The binder covers a largely nonpolar surface of the arsenical resistance operon trans-acting repressor ArsD from the PVC group, where helices rich in small and aliphatic side chains adjoin several loops. It is a 63-residue minibinder that lays two helices against this patch.

Target sequence: MSNVQIYDRAMCCSTGVCGPQIDPVLPRFAADLDWLKAQGHSVQRFNLAQDAAEFAKHDRVKKLLADEGIECLPLVIVDDNVVSRNEYPSRENLALWTGTSLKPKASLPTAGLPTADTGGCCGGSSGCC

Starting binder: SIMVLRIMIRVLRMHRRMLRRMLRDGIRSGALSRREIRMIIRSIRIIERQIRELERMLAEAMQ

The two are predicted to dock like this:
Amino acid sequence: MSNVQIYDRAMCCSTGVCGPQIDPVLPRFAADLDWLKAQGHSVQRFNLAQDAAEFAKHDRVKKLLADEGIECLPLVIVDDNVVSRNEYPSRENLALWTGTSLKPKASLPTAGLPTADTGGCCGGSSGCC
Amino acid sequence: SIMVLRIMIRVLRMHRRMLRRMLRDGIRSGALSRREIRMIIRSIRIIERQIRELERMLAEAMQ
Repeated sequence: MSNVQIYDRAMCCSTGVCGPQIDPVLPRFAADLDWLKAQGHSVQRFNLAQDAAEFAKHDRVKKLLADEGIECLPLVIVDDNVVSRNEYPSRENLALWTGTSLKPKASLPTAGLPTADTGGCCGGSSGCC
Repeated sequence: SIMVLRIMIRVLRMHRRMLRRMLRDGIRSGALSRREIRMIIRSIRIIERQIRELERMLAEAMQ
């Protein structure tokens, strides 16, 4: 079990499904984080528009913002190690960094279908817009 | 820390301006549903609260 923290760009909700323009990477990444939670990992996601104080309190995040500016976002931190910056990493990378197996996802009856449980902002537990 | 707070405030002000433009343009064109309009307004209010909190932190850091 790993502790995964995401410090994301300013957006109106964590899944990005908040208006007429939706970047498709955002729902995919939200589903990948839900998958990490289902594997037993602790996942916390903050965004600058809703959780600015969390960015201001974290020493590592503050240092990266000071050194690189907002272009370092999104940040993915696994067990206090920054594993990704300025991109939304793939599920394969998230699995690698957390030591999680991907095997059941790709070829099993459940895994051939991204299921209805890959709900967007409106169907997810994050309570977005 | 002062520099980081200023960066965050500037980014949030820019994002608020973008949302205000999106709301205005979407209402004029009819491209936004009632639900989408409500969500954008809520997001603007949340950002305004975050900006006020960061401005307070900045003022404290500067004393």

All structures and binding outcomes here come from computational prediction, not from measurement. Each design is built on the baseline, the best sequence so far, and compared with it. Substitutions carry forward only when they improve on that baseline.

What does E36L do in the binder's second helix, where the glutamate rests against target G19? It gives a predicted loss. The leucine touches target C18 instead, so a greasy side chain may suit this loop less well than a flexible, charged one.

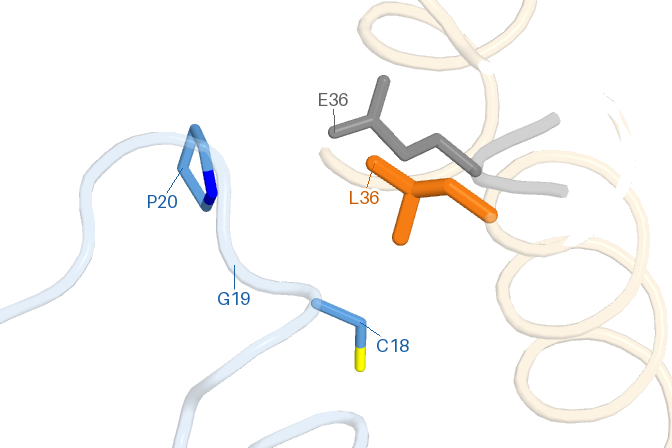
E36L beside target C18, G19 and P20, with the old side chain gray, the new one orange and target residues blue. Dashes in these pictures mark polar contacts in a single prediction; the discussion ignores those that don't recur across predictions.

How does M3D fare, replacing a first-helix methionine that touches target A66? Predicted binding is about the same, and M3 stays. The aspartate finds no lasting partner, which suggests that this peripheral contact contributes little.

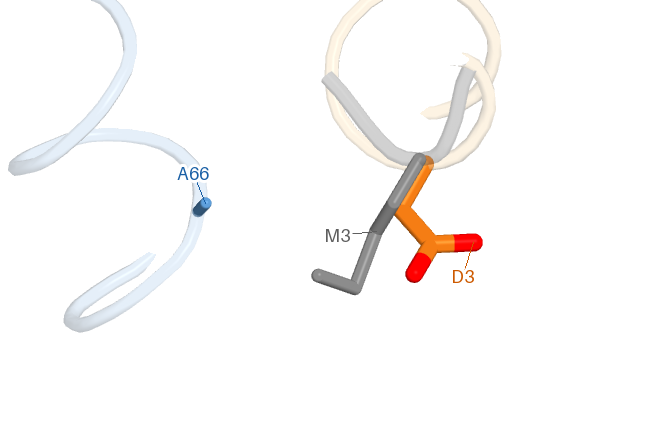
M3D near target A66.

What happens with M22Y+I46T, given that binder M22 only grazes target P20 and binder I46 lies against target Q50? This design is a better predicted binder and becomes the baseline. Y22 spreads over target C18, G19 and P20, while T46 keeps the contact with target Q50. An aromatic ring against glycine and proline is a plausible source of the gain, though neither substitution is tested alone.

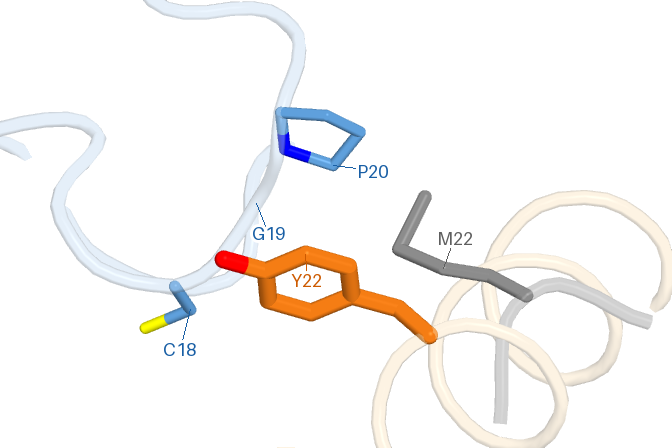
M22Y with target C18, G19 and P20.

Binder Q50 touches target Q50 and A52 and hydrogen-bonds to the backbone of both. What follows from Q50F? The result is a large predicted loss, and the binder can no longer be placed reliably on the target. Phenylalanine cannot make those hydrogen bonds, and its ring may also be too bulky here.

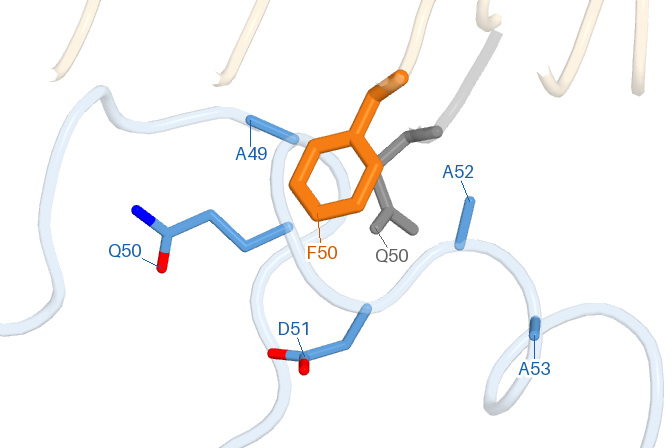
Binder Q50F beside target A49, Q50, D51, A52 and A53.

How does Y22N+R35S compare, changing the tyrosine on target C18, G19 and P20 along with an arginine that has no stable target contact? It is predicted to bind more weakly. Neither new residue holds a contact, so removing the ring from the loop is the likelier cause, although R35S could contribute.

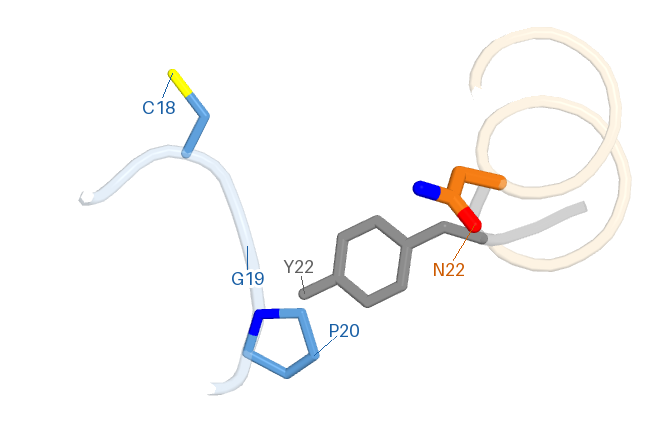
Y22N with target C18, G19 and P20.

What comes of I47T, at a second-helix isoleucine that sits against target A49? It brings a large predicted gain and joins the baseline. The threonine only brushes A49, so added contact cannot explain the result. A smaller, more polar residue may let the helix settle more comfortably.

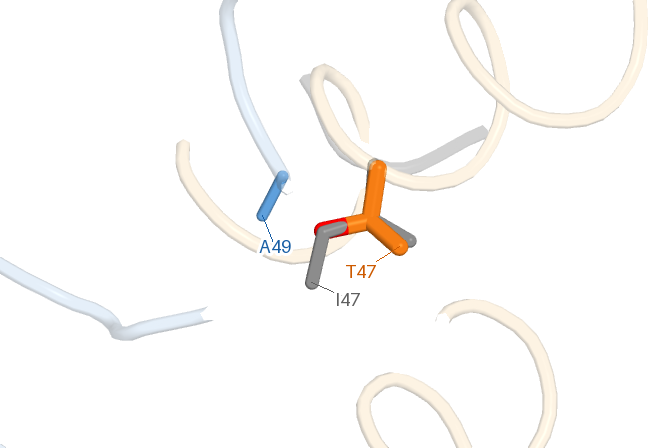
I47T next to target A49.

Binder H15 lies on target A10 and M11, and binder Q50 bonds to the backbone of target Q50 and A52. What does H15F+Q50N change? Predicted binding hardly moves, so the pair is not kept. F15 retains both contacts and adds target A49. N50 keeps the backbone bonds and forms another to A49, while binder M57 touches target A53. A ring for a ring and an amide for an amide probably preserve both roles, though opposing effects could cancel.

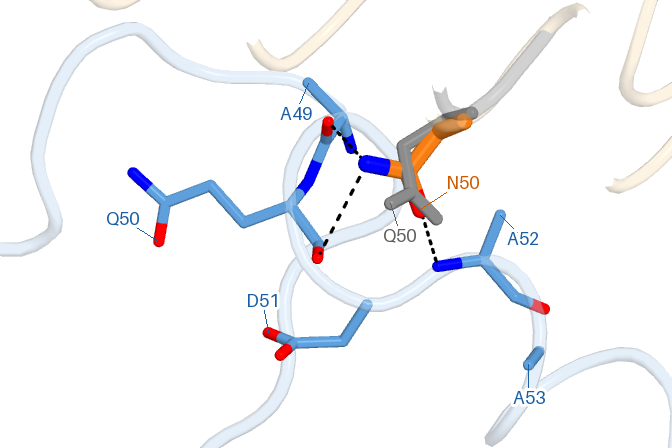
Binder Q50N beside target A49, Q50, D51, A52 and A53.

And H15L, which puts an aliphatic residue where the histidine meets target A10 and M11? This design is a far poorer predicted binder. L15 touches target C12 instead. Binder Y22 and I40 pick up target V17, while binder V4, V11 and M18 lose target K62, L48 and P20, respectively. Such scattered changes suggest that a flat ring at position 15 helps seat the whole binder.

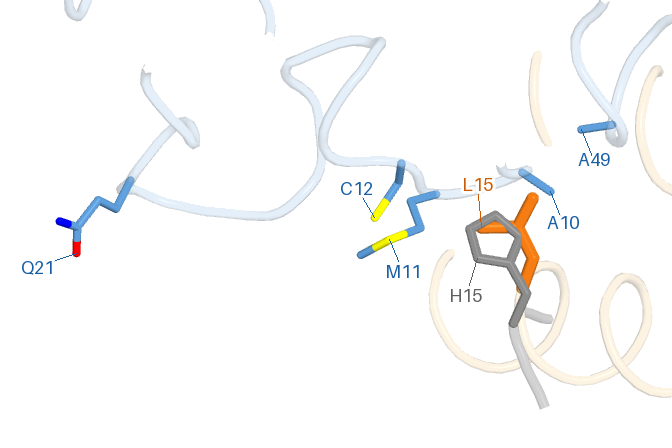
H15L among target A10, M11, C12, Q21 and A49.

What is the effect of M8E, where the methionine nestles among target L48, F55, A56 and L65? The design is predicted to bind much more weakly, with no dependable bound arrangement. Burying a negative charge among these nonpolar side chains is probably too costly.

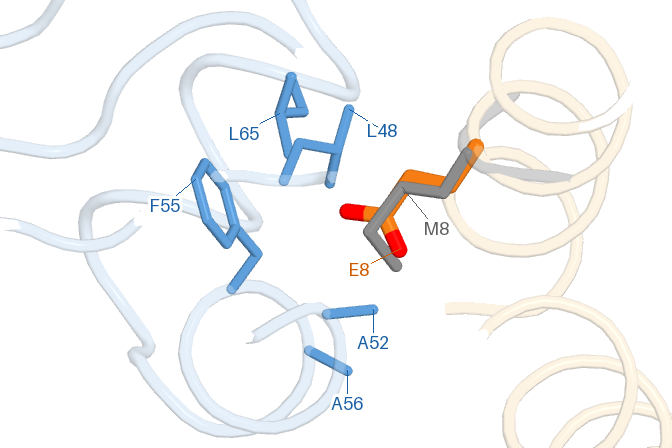
M8E laid onto the baseline's pose, with target L48, A52, F55, A56 and L65.

How does V11A turn out, trimming a valine that touches target L48 and I70? It is predicted to bind more tightly and becomes the baseline. A11 keeps only I70, but binder I7 now reaches I70 too, and binder Q50 adds target A49. The smaller side chain seems to let its neighbors draw closer.

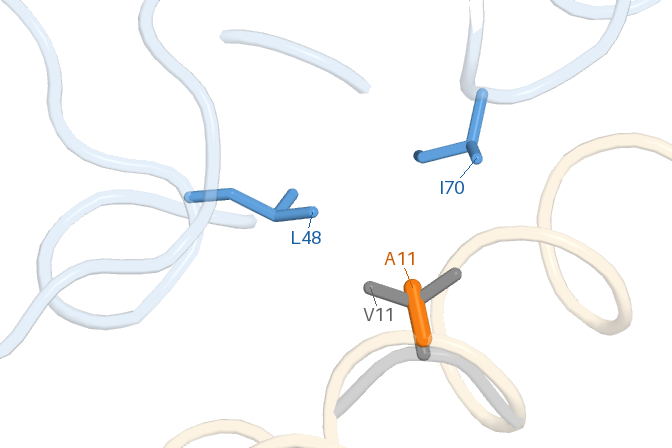
V11A with target L48 and I70.

Does M39R matter, at a second-helix methionine lying against target C18? The prediction is essentially unchanged, and M39 stays. Arginine also touches C18, perhaps using its long aliphatic stem while its charge remains in solvent.

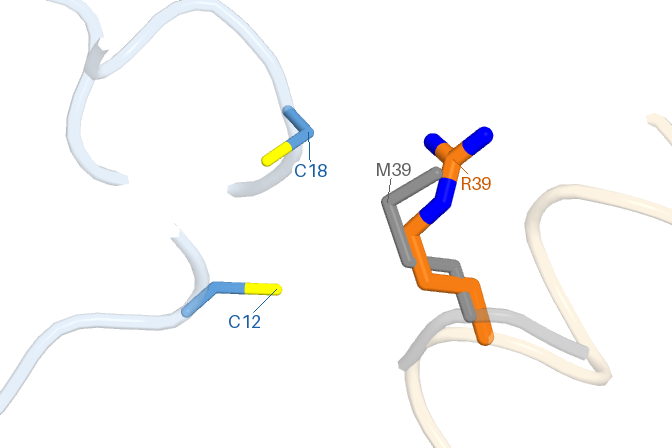
M39R near target C12 and C18.

Binder L12 contacts target L48 and A49, and binder Y22 now covers target G19 and P20. Where does L12I+Y22T lead? It leads to a predicted loss. I12 keeps only L48, and T22 merely skims target C18. Binder L19 gains target C12, but binder M18 and Q50 lose target P20 and A49, respectively. Both substitutions reduce local packing, so either may be responsible.

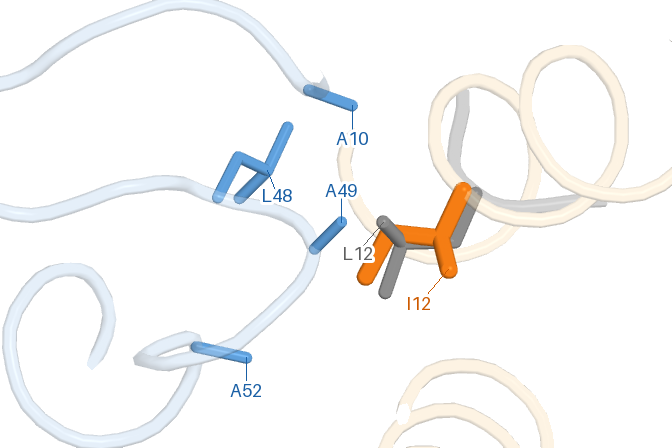
L12I among target A10, L48, A49 and A52.

What about M18R, at a methionine that leans on target P20? Predicted binding stays about level, leaving the baseline as it is. The arginine makes no persistent contact, so this touch on P20 appears dispensable, perhaps because binder Y22 also covers the proline.

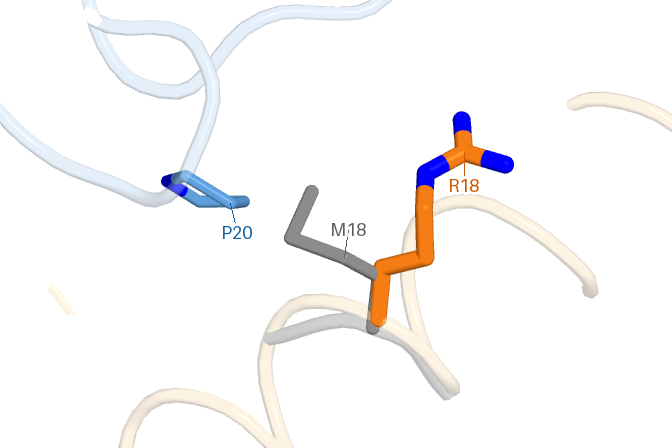
M18R next to target P20.

What does L12V do alone, shortening the leucine on target L48 and A49? It makes a poorer predicted binder. Like isoleucine, valine holds L48 and loses A49. Both branch close to the backbone, and leucine's more distant branch probably spans the two target residues better.

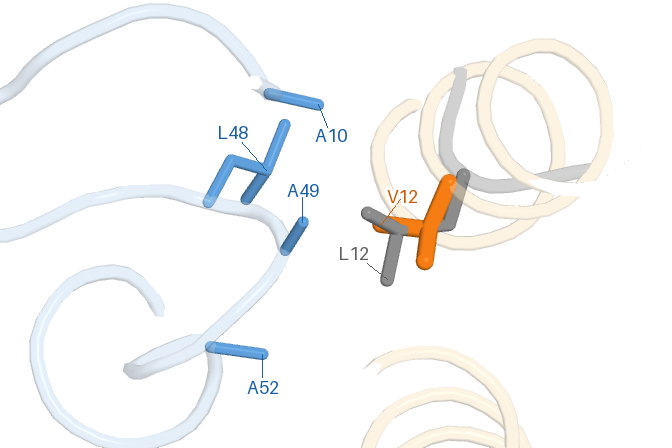
L12V among target A10, L48, A49 and A52.

How does M18I+Q50M fare, replacing the methionine on target P20 and the glutamine that touches target A49 and bonds to target Q50 and A52? Weaker binding is predicted. I18 still touches P20, and M50 keeps the glutamine's packing without its hydrogen bonds. Binder S43 gains target C12, and binder M8 loses target A52. Since position 18 tolerates arginine, the missing bonds are the more likely cause.

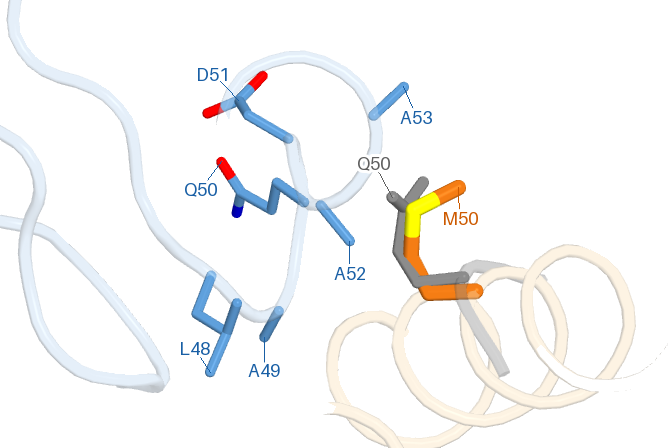
Binder Q50M beside target L48, A49, Q50, D51, A52 and A53.

What results from A11F, where the alanine touches only target I70? The predicted loss is large, even though F11 reaches target A10 and L48 as well as I70. With alanine also preferred to valine, the likely explanation is that bulk here props the two proteins apart.

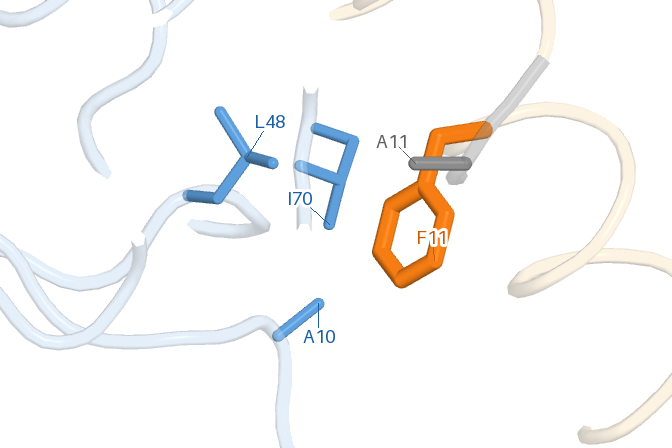
A11F with target A10, L48 and I70.

Binder L19 lightly brushes target P20, and binder L54 rests on target A52. What does L19R+L54K do? This design is predicted to bind far more weakly, and no trustworthy pose emerges. The new charges may disrupt nonpolar packing at the interface or between the binder's helices, but their effects cannot be separated.

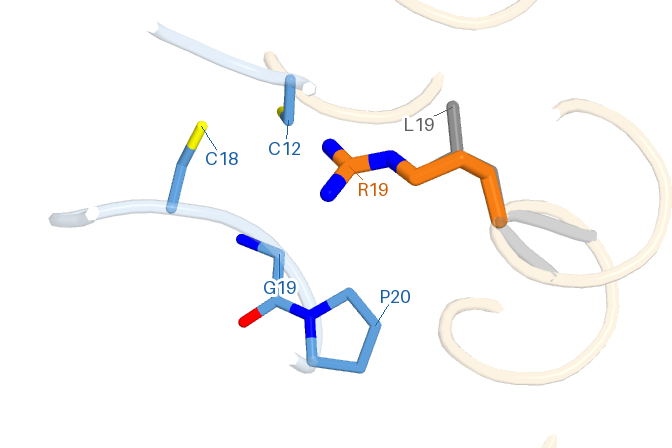
L19R laid onto the baseline's pose, with target C12, C18, G19 and P20.

The best design overall carries V11A+M22Y+I46T+I47T. It is a far better predicted binder than the start, and its interface is modelled with confidence.

Final binder: SIMVLRIMIRALRMHRRMLRRYLRDGIRSGALSRREIRMIIRSIRTTERQIRELERMLAEAMQ

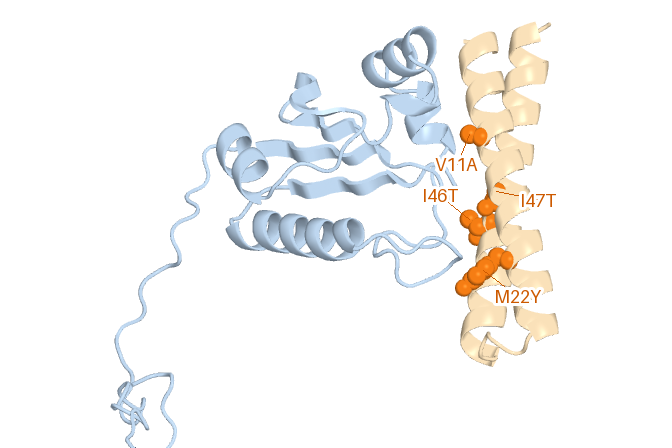
The final complex, with the target pale blue, the binder pale orange and side chains that differ from the start as orange spheres.

The predictions favor a first helix with a closely fitted, mostly nonpolar face. Methionine at binder position 8 fills the patch around target L48, F55 and L65, and leucine at 12 spans target L48 and A49. Position 11 does best with a small alanine against target I70. A flat ring at 15 suits target A10 and M11, and tyrosine at 22 appears to suit target G19 and P20.

On the second helix, the predictions favor an amide at binder position 50 that hydrogen-bonds to the target backbone, with threonine in place of isoleucine at 47. Threonine is accommodated at 46, and binder positions 3, 18 and 39 tolerate the charged residues tried. The changes to avoid, on these predictions, are a negative charge at 8, bulk at 11, branching near the backbone at 12, leucine at 15 or 36, small polar residues at 22, nonpolar residues at 50, and positive charges at 19 and 54 together.